# A nanobody at the helix and loop site of succinate dehydrogenase

A phenylalanine marks the site on the target, succinate dehydrogenase. It follows an arginine and begins a proline-containing loop, beside helices lined with aliphatic side chains. Every structure and binding effect described here is computed rather than measured.

Target sequence: MRKILLLTLLLAACSTQSQDAIARGAARSTVTKIVVDRFPGAPVEPVLDCVIDNASATQIYALAADTIGGPTESSIQIVADVVQKPETITCLSTTGLAAVLSGAGA

Starting nanobody: QVQLVESGGGLVQAGGSLRLSCAASGISVIFLITAWYRQDPGKQRALVARILYDGSTNYDDSVKGRFTISRDNAKNTVHLQMNSLKPEDTAVYYCNADLGDLGPPYWGQGTQVTVSS

Folding the sequences together gives this model.
Amino acid sequence: MRKILLLTLLLAACSTQSQDAIARGAARSTVTKIVVDRFPGAPVEPVLDCVIDNASATQIYALAADTIGGPTESSIQIVADVVQKPETITCLSTTGLAAVLSGAGA
Amino acid sequence: QVQLVESGGGLVQAGGSLRLSCAASGISVIFLITAWYRQDPGKQRALVARILYDGSTNYDDSVKGRFTISRDNAKNTVHLQMNSLKPEDTAVYYCNADLGDLGPPYWGQGTQVTVSS
């Protein structure tokens, strides 16, 4: 009984991890389109990393749903919400310093 | 939290120069569109100069050829070099920055520039 329950939880955990990884990849594609449009000439990779790392699971799945076609107004608002989070601002400060020191953001 | 602090304002005679500085903290300027605005008494703030992410610049027609905006990524600062100053350049100058359409603008406290004839 309890061993079957533990196996079921492990299978659900693996399926959830695979869906999360696929969703993050798809969400990254949507965020790339928004960032390239709104941050032309800025180092795109640090912005992508900071947004994806600080978005909620609900936000990631919503961004992933917009992978085909152009980004919707809803996805642009999600990126705006995430970018304004204190955690994301701190991420951008830290990542921006690293980029400037390496010459990538110059 | 993001903060912008202006410095370099003051009193100067017509034909003189000033260099305004804007120190940013809490975020790297490489993620910001930054600008200088001016405000005359009783008027809305008006754009003077803007520098985009790629370093391209826009100027108000009244300052073209006299003012230069620049960004120092290593020092996390934005500057406005103001040359050939005229009495009509007298105003409070504000540093402004934003994350494009993705957030509210940030503003500094302002610095007074006074050009005597």
């Amino acid at each position: 009984m309890r061993k079957i329950l533990l196996l079921t939880l492990l299978l659900a955990a693996c399926s959830t991890q695979s869906q999360d990884a696929i969703a993050r990849g798809a969400a990254r594609s949507t965020v790339t389109k928004i960032v390239v449009d709104r941050f032309p000439g800025a180092p795109v990779e640090p912005v992508l990393d900071c947004v994806i790392d600080n978005a909620s699971a609900t936000q990631i799945y919503a961004l992933a749903a917009d992978t085909i076609g152009g980004p919707t107004e809803s996805s642009i608002q999600i990126v705006a919400d995430v970018v304004q989070k204190p955690e994301t601002i701190t991420c951008l400060s830290t990542t921006g310093l690293a980029a400037v020191l390496s010459g990538a953001g110059a | 939290q993001v903060q912008l602090v202006e410095s370099g304002g003051g009193l100067v005679q017509a034909g003189g120069s000033l260099r305004l500085s804007c120190a940013a903290s809490g975020i790297s300027v490489i993620f910001l569109i930054t600008a200088w605005y001016r405000q005359d008494p009783g008027k809305q703030r008006a754009l003077v100069a803007r520098i985009l992410y790629d370093g391209s610049t826009n100027y108000d027609d009244s300052v073209k050829g006299r003012f230069t905006i620049s960004r120092d990524n290593a020092k996390n600062t934005v500057h406005l070099q103001m040359n050939s100053l005229k009495p009509e350049d007298t105003a409070v100058y504000y540093c402004n920055a934003d994350l494009g359409d993705l957030g509210p603008p940030y503003w500094g406290q302002g610095t007074q520039v006074t050009v005597s004839s």

Numbering is sequential along each chain and follows no antibody scheme. At the outset, the binder's CDR1 lies along target Pro43, Pro46, Val47, Leu92 and Gly96. CDR2 meets the loop at target Phe39, while CDR3 reaches target Val79, Ala80, Val83 and Gln84 and forms a salt bridge from its Asp101 to target Arg38. All substitutions are in the binder, and each mutant is built on and compared with the baseline, the best design up to that point.

## CDR1 and CDR2 beside the target loop

F31I replaces a CDR1 phenylalanine that rests against target Pro46, Val47, Leu92 and Gly96. The resulting nanobody is predicted to bind more loosely than the baseline, which stays in place. No reliable pose emerges for the mutant. Isoleucine is hydrophobic too, but it may lack the reach and flat face needed to cover this patch.

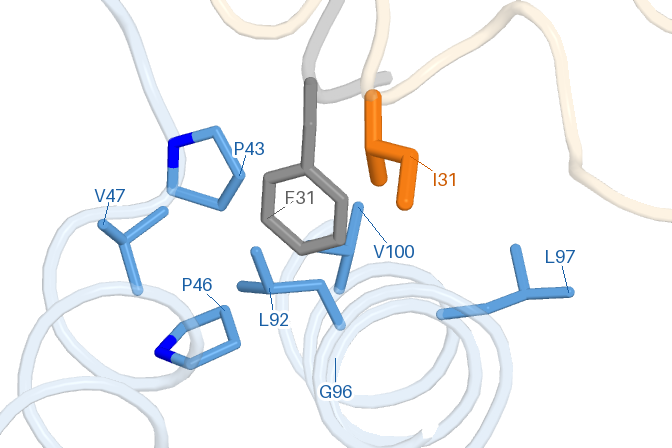
F31I near target Pro46, Val47, Leu92 and Gly96, with the old side chain gray, the new one orange and target residues blue, as in all close-ups. The close-ups each come from a single predicted structure, whose polar contacts are dashed; the text goes by what most predictions agree on, which may be fewer bonds.

Y53S changes a CDR2 tyrosine that lies against target Phe39, Pro40 and Ala42. The substitution enhances predicted affinity, and this mutant becomes the baseline. Ser53 hydrogen-bonds to the backbone of target Pro40, and binder Asp54 adds a backbone-to-backbone hydrogen bond to the same residue, although binder Leu99 loses touch with target Val83. A small side chain probably lets CDR2 come close enough to pair with the loop's backbone.

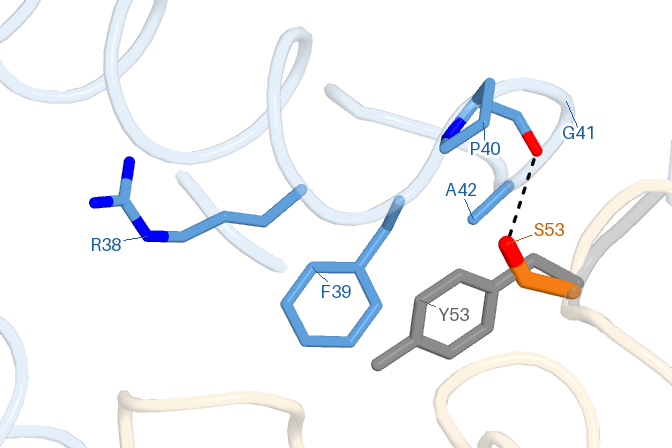
Y53S beside target Phe39, Pro40 and Ala42.

I27F puts an aromatic ring in place of a CDR1 isoleucine that contacts target Ile89 and Leu92. Predicted affinity falls sharply, and the mutant is set aside. Its position on the target is uncertain, but a plausible reading is that the ring is too bulky to sit against these helical side chains.

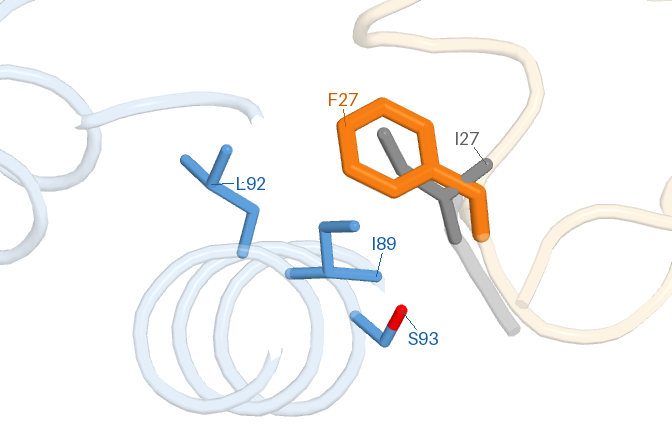
I27F beside target Ile89, Leu92 and Ser93.

## CDR1 and CDR3 across the hydrophobic face

I30S/G100F alters two loops together. In CDR1, Ile30 touches target Pro43, Gly96 and Val100, while in CDR3, Gly100 has no steady partner. Incorporating the pair is expected to boost affinity, and both substitutions are carried forward.

The nanobody shifts on the target. Ser30 only grazes target Phe39, whereas the binder's new Phe100 settles among target Phe39, Val47, Val83 and Leu92. Binder Gly26 gains a backbone hydrogen bond to target Ser93, binder Ile33 meets target Phe39, and binder Leu99 returns to target Val83. The Asp54 hydrogen bond is lost, as are the contacts of binder Ser28 and Asn73 with target Gly96 and Val100, respectively. Filling a hydrophobic space with a ring is an attractive explanation, but this mutant cannot divide the credit between its substitutions.

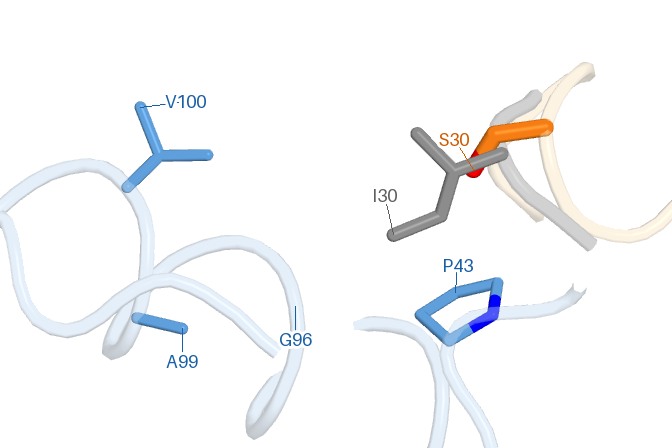
I30S beside target Pro43, Gly96, Ala99 and Val100.

L102F enlarges a CDR3 leucine seated against target Arg38, Val79, Ala80 and Val83. Relative to the baseline, it makes the nanobody a far poorer predicted binder and is not retained. The complex cannot be modelled with confidence. The space between the target helices may suit a branched aliphatic side chain better than a rigid ring.

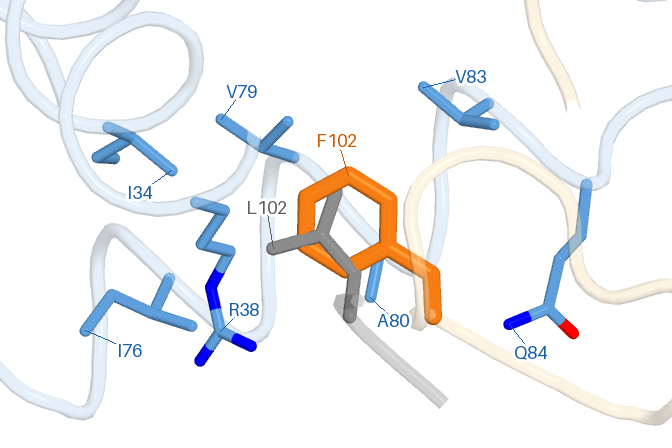
L102F among target Ile34, Arg38, Val79, Ala80 and Val83.

F31L/L102F combines that substitution with a leucine in CDR1. Binder Phe31 now touches target Pro43 and Leu92, and Leu102 has the partners just described. The double mutant is predicted to bind much more loosely, and neither change is kept. It has no dependable pose, and because L102F is already damaging alone, the result says little about F31L.

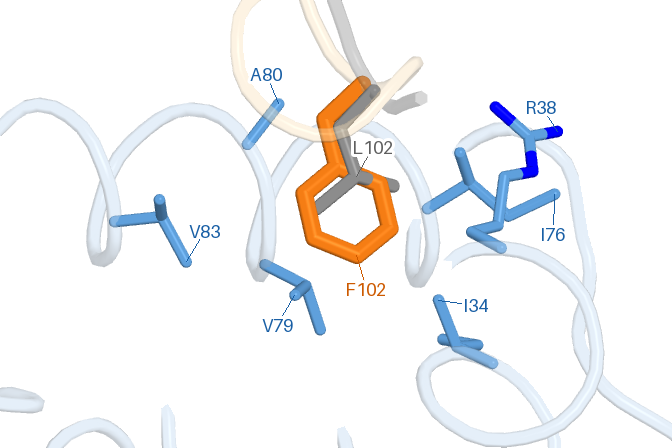
The L102F substitution of the double mutant, near target Arg38, Val79, Ala80 and Val83.

F31I is next applied to the shifted baseline, where the phenylalanine leans on target Pro43 and Leu92. It strongly reduces computed affinity and is dropped. Again no settled arrangement is found, which suggests that isoleucine cannot stand in for the ring in either pose.

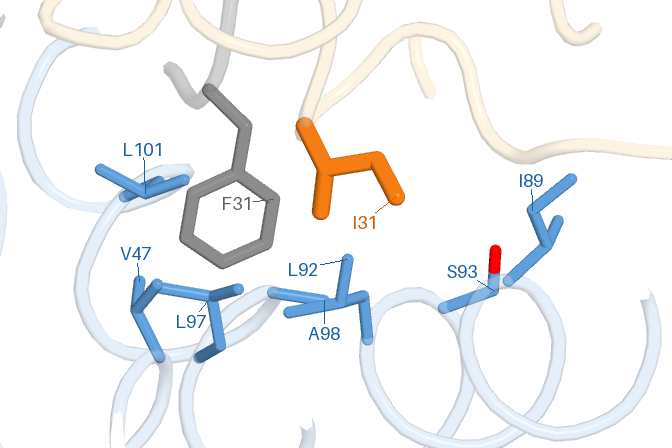
F31I near target Val47, Ile89, Leu92 and Leu97.

## The contacts at target Pro40, Pro43 and Ser93

S53Y restores the original tyrosine in CDR2, where the serine touches target Phe39 and hydrogen-bonds to the backbone of target Pro40. Predicted affinity drops steeply, so the serine stays. The mutant's pose is unresolved, but the outcome agrees with Y53S. Tyrosine also carries a hydroxyl, though probably too far from the binder's main chain to make the same close bond.

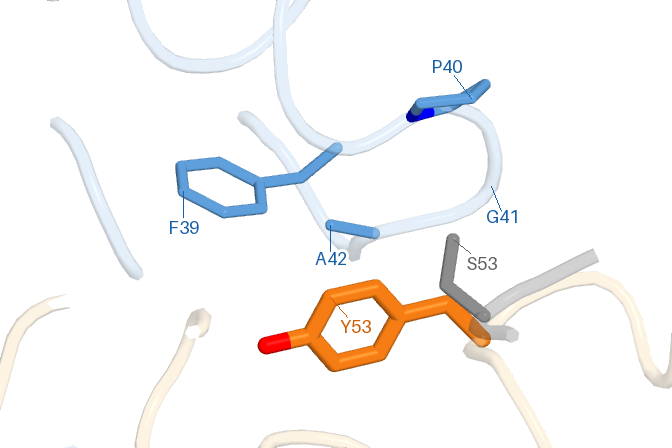
S53Y beside target Phe39, Pro40, Gly41 and Ala42.

F31L on its own exchanges the ring that contacts target Pro43 and Leu92 for a leucine. Incorporating it is expected to reduce affinity greatly, and the baseline is unchanged. No convincing pose results. Leucine branches farther from the backbone than isoleucine, so the shared shortcoming is more likely the missing ring than the position of the branch.

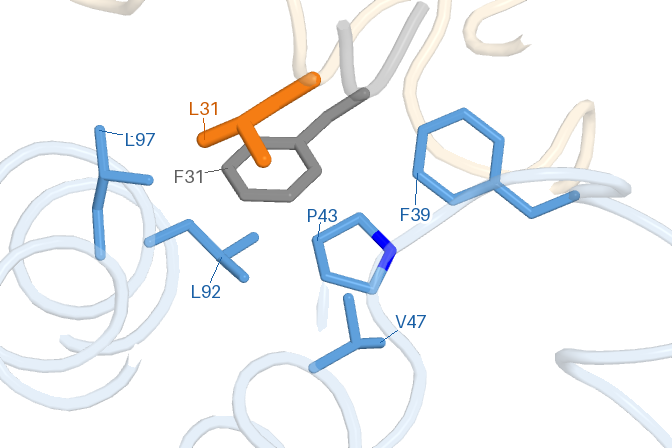
F31L near target Phe39, Pro43, Val47 and Leu92.

G26P replaces the glycine at the start of CDR1, whose backbone hydrogen-bonds to target Ser93. It makes the nanobody a far better predicted binder, and the mutant becomes the baseline. Pro26 nestles against target Ile89 and Ser93 in place of that bond. Binder Ile27, Ser53 and Leu99 gain contact with target Ile89, Pro40 and Leu92, respectively. Meanwhile binder Val2 leaves target Ile89, and binder Phe31 leaves target Pro43 and Leu92. Proline offers a nonpolar surface and restricts the backbone, so it may both cover the helix and hold CDR1 in a favorable shape.

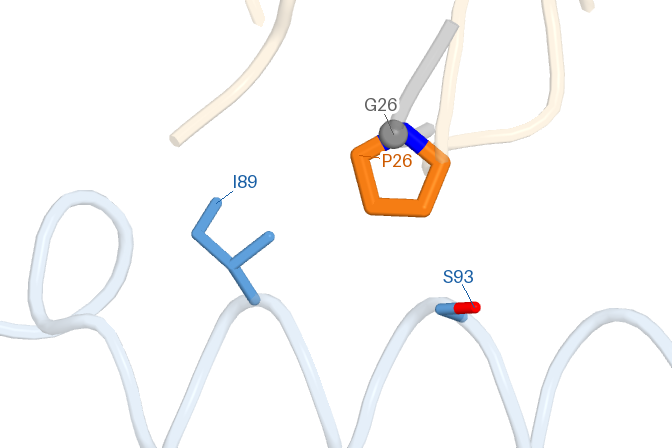
G26P against target Ile89 and Ser93.

## The CDR3 loop and its neighbors in CDR1 and CDR2

G103A adds a methyl group to a CDR3 glycine that only brushes target Ala80 and Gln84. The resulting nanobody is predicted to bind far more loosely, and the glycine is kept. Ala103 contacts target Gln84, and binder Leu102 gains target Ile34 and Arg38. Binder Phe100 exchanges target Val35 and Val44 for Val47, while binder Ser53 stops packing against target Pro40. The contacts alone do not explain so large a loss, though the loop may need a conformation or a close approach that glycine allows.

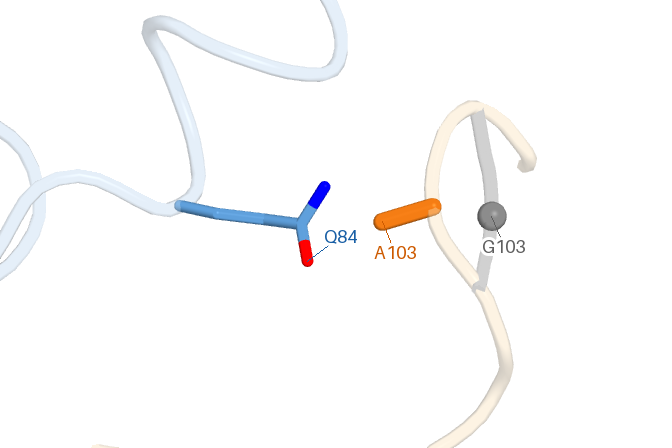
G103A beside target Gln84.

S30I returns isoleucine to CDR1, where the serine makes only glancing contact with target Phe39 and Ala42. The substitution lowers predicted affinity and is not adopted. Ile30 reaches target Val100, and binder Ser28, Phe100 and Leu102 pick up target Gly96, Val47 and Arg38, respectively. However, binder Ser53, Leu99 and Phe100 lose their packing with target Pro40, Leu92 and Val35. The larger side chain seems to draw the nanobody toward an outlying contact at the expense of central ones. Serine is thus favored in its own right, at least on this baseline.

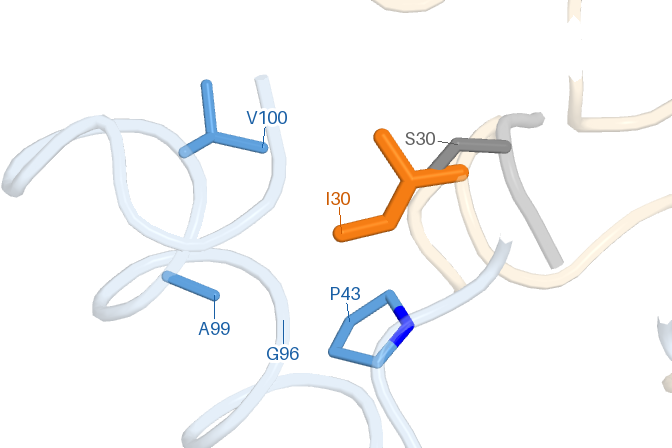
S30I near target Pro43, Gly96, Ala99 and Val100.

L99N places an amide at a CDR3 position where leucine bridges target Val83 and Leu92. Computed affinity goes down markedly, and the mutant is discarded. Its binding mode is unclear. Asparagine is close to leucine in size, so the likely cost is putting a polar group against side chains that offer no hydrogen bond.

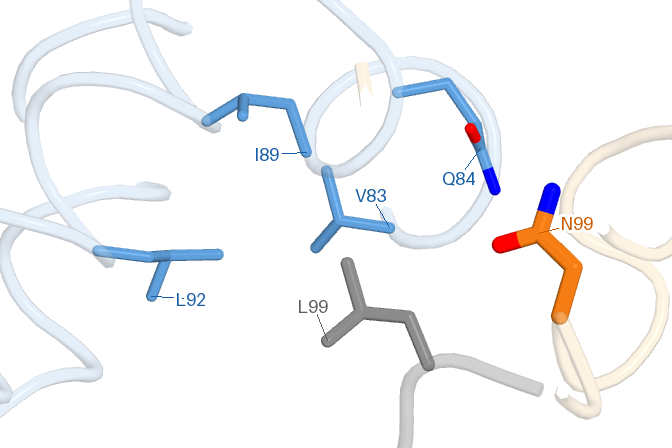
L99N laid onto the baseline's pose, near target Val83, Gln84, Ile89 and Leu92.

F31I/S53F removes a ring from CDR1 and adds one to CDR2. Binder Phe31 at this stage rests on target Val44, Val47 and Gly96, while binder Ser53 touches target Phe39 and Pro40 and hydrogen-bonds to the proline's backbone. Incorporating both is expected to reduce affinity severely, and neither is carried forward. There is no trustworthy pose, and the effects cannot be separated, although the loss is consistent with the earlier F31I and S53Y mutants.

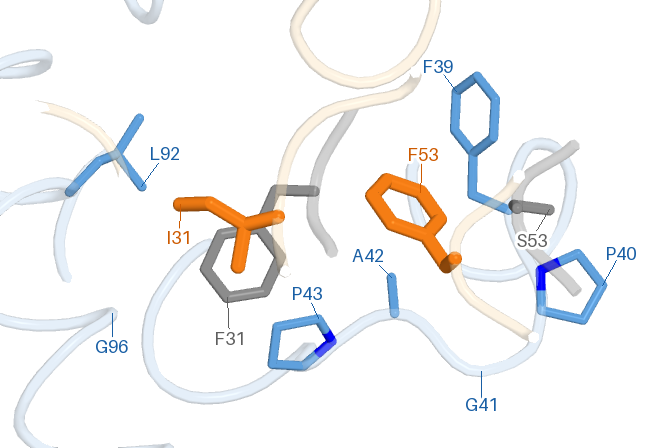
F31I/S53F with target Phe39, Pro40, Pro43, Leu92 and Gly96.

L102M gives CDR3 a longer, unbranched side chain where leucine contacts target Val79, Ala80 and Val83. It makes the nanobody a much poorer predicted binder, so leucine remains. Met102 keeps target Val79 and Ala80 but trades Val83 for Ile34. Binder Phe100 moves from target Val35 to Val47, and binder Ser53 and Leu99 lose packing with target Pro40 and Leu92. Together with L102F, this suggests that the pocket selects for leucine's shape as well as its hydrophobicity.

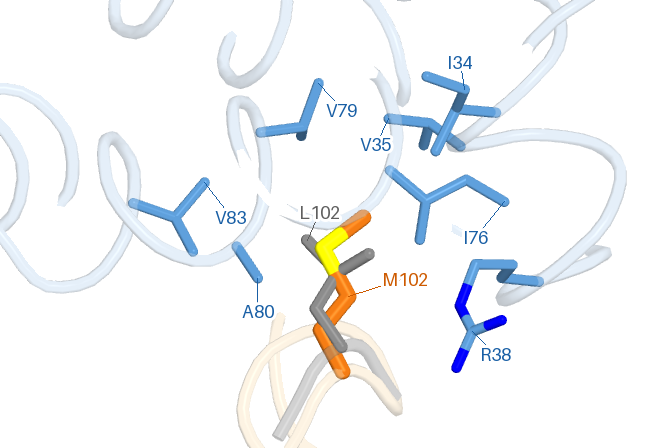
L102M among target Ile34, Ile76, Val79, Ala80 and Val83.

L99W introduces an indole where the binder's leucine meets target Val83 and Leu92. This mutant is predicted to bind far more loosely than the baseline and is not kept. It cannot be placed reliably on the target. Tryptophan probably overfills the space, and with L99N it points to a need for a nonpolar side chain of moderate size.

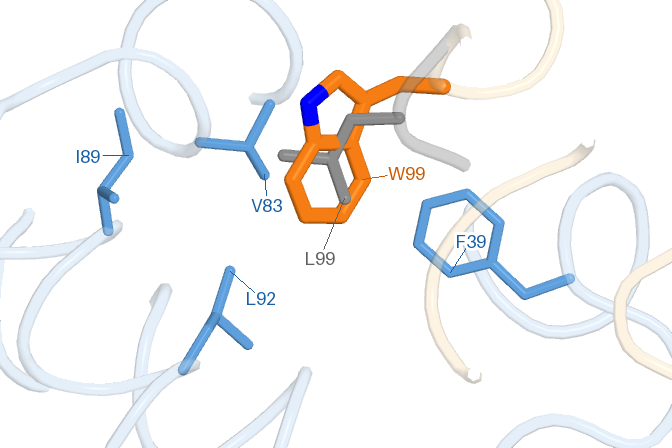
L99W near target Phe39, Val83, Ile89 and Leu92.

L32F/G103A changes two lightly engaged binder residues: Leu32 in CDR1 skims target Phe39, and Gly103 skims target Ala80 and Gln84. The pair greatly reduces predicted affinity, and the baseline stands. The modelled complex is too uncertain to interpret. Since G103A alone is strongly unfavorable, the effect of L32F remains unknown.

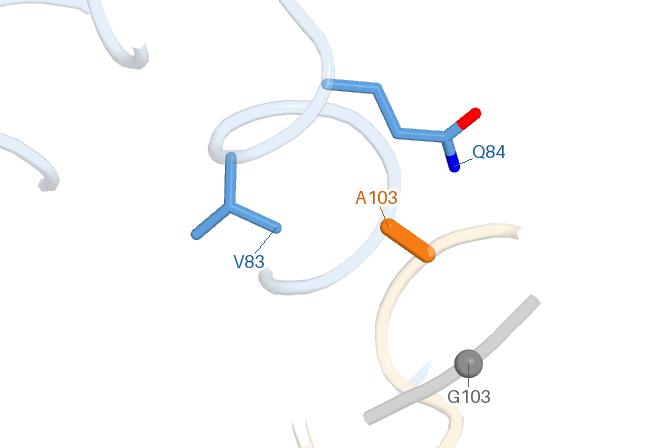
The G103A substitution of the double mutant, beside target Val83 and Gln84.

F31L is also evaluated with Pro26 present, where the binder's phenylalanine lies on target Val44, Val47 and Gly96. Predicted affinity goes down, and the phenylalanine is retained. Leu31 touches target Pro43 instead of those residues. Binder Phe100 and Leu102 gain target Val47 and Arg38, but binder Ser53 loses both its packing and its hydrogen bond with target Pro40, and binder Leu99 leaves target Leu92. The ring may therefore help position the whole interface, beyond making its own contacts.

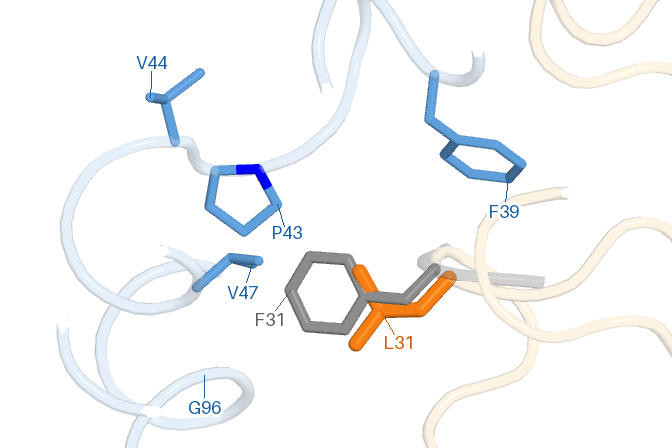
F31L near target Pro43, Val44, Val47 and Gly96.

## The complex and what the site favors

The best design is G26P/I30S/Y53S/G100F. It is predicted to bind far better than the starting nanobody, and its interface is modelled with confidence.

Final sequence: QVQLVESGGGLVQAGGSLRLSCAASPISVSFLITAWYRQDPGKQRALVARILSDGSTNYDDSVKGRFTISRDNAKNTVHLQMNSLKPEDTAVYYCNADLFDLGPPYWGQGTQVTVSS

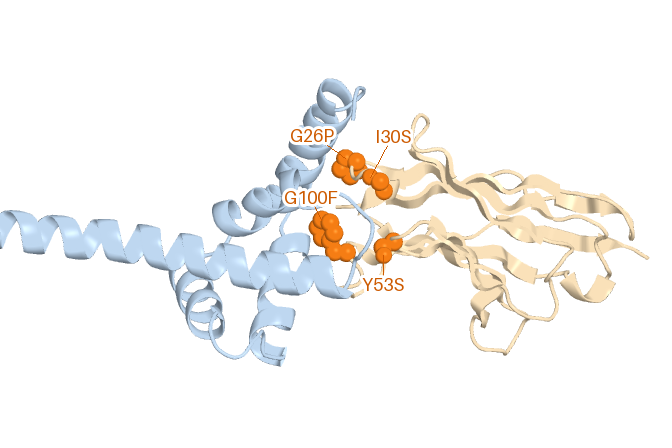
The whole final complex, with the target pale blue, the binder pale orange and the side chains that differ from the start as orange spheres.

The predictions favor a closely fitted hydrophobic center in CDR3. Binder Phe100 lies among target Val35, Phe39, Val44, Val83 and Leu92, although its contribution is never isolated. Leucine is preferred on either side, at binder position 99 against target Val83 and Leu92 and at position 102 against target Val79, Ala80 and Val83. At the rim, binder Asp101 packs against target Arg38 and hydrogen-bonds to it through the backbone, while binder Pro104 and Tyr106 meet target Gln84 by packing and a hydrogen bond, respectively. These rim positions are untested.

In CDR1, the predictions favor proline at 26 and isoleucine at 27 against the target helix bearing Ile89 and Ser93, a small serine at 30, and the phenylalanine ring at 31 over target Val44, Val47 and Gly96. In CDR2, they favor serine at 53, which reaches the backbone of target Pro40.

The changes predicted to weaken binding, and so best avoided, are aromatic bulk at binder positions 27, 53, 99 and 102, a polar amide at 99, methionine at 102, isoleucine at 30, an aliphatic replacement at 31, and even a methyl group on Gly103. Added hydrophobic surface appears useful here only where its shape fits the target.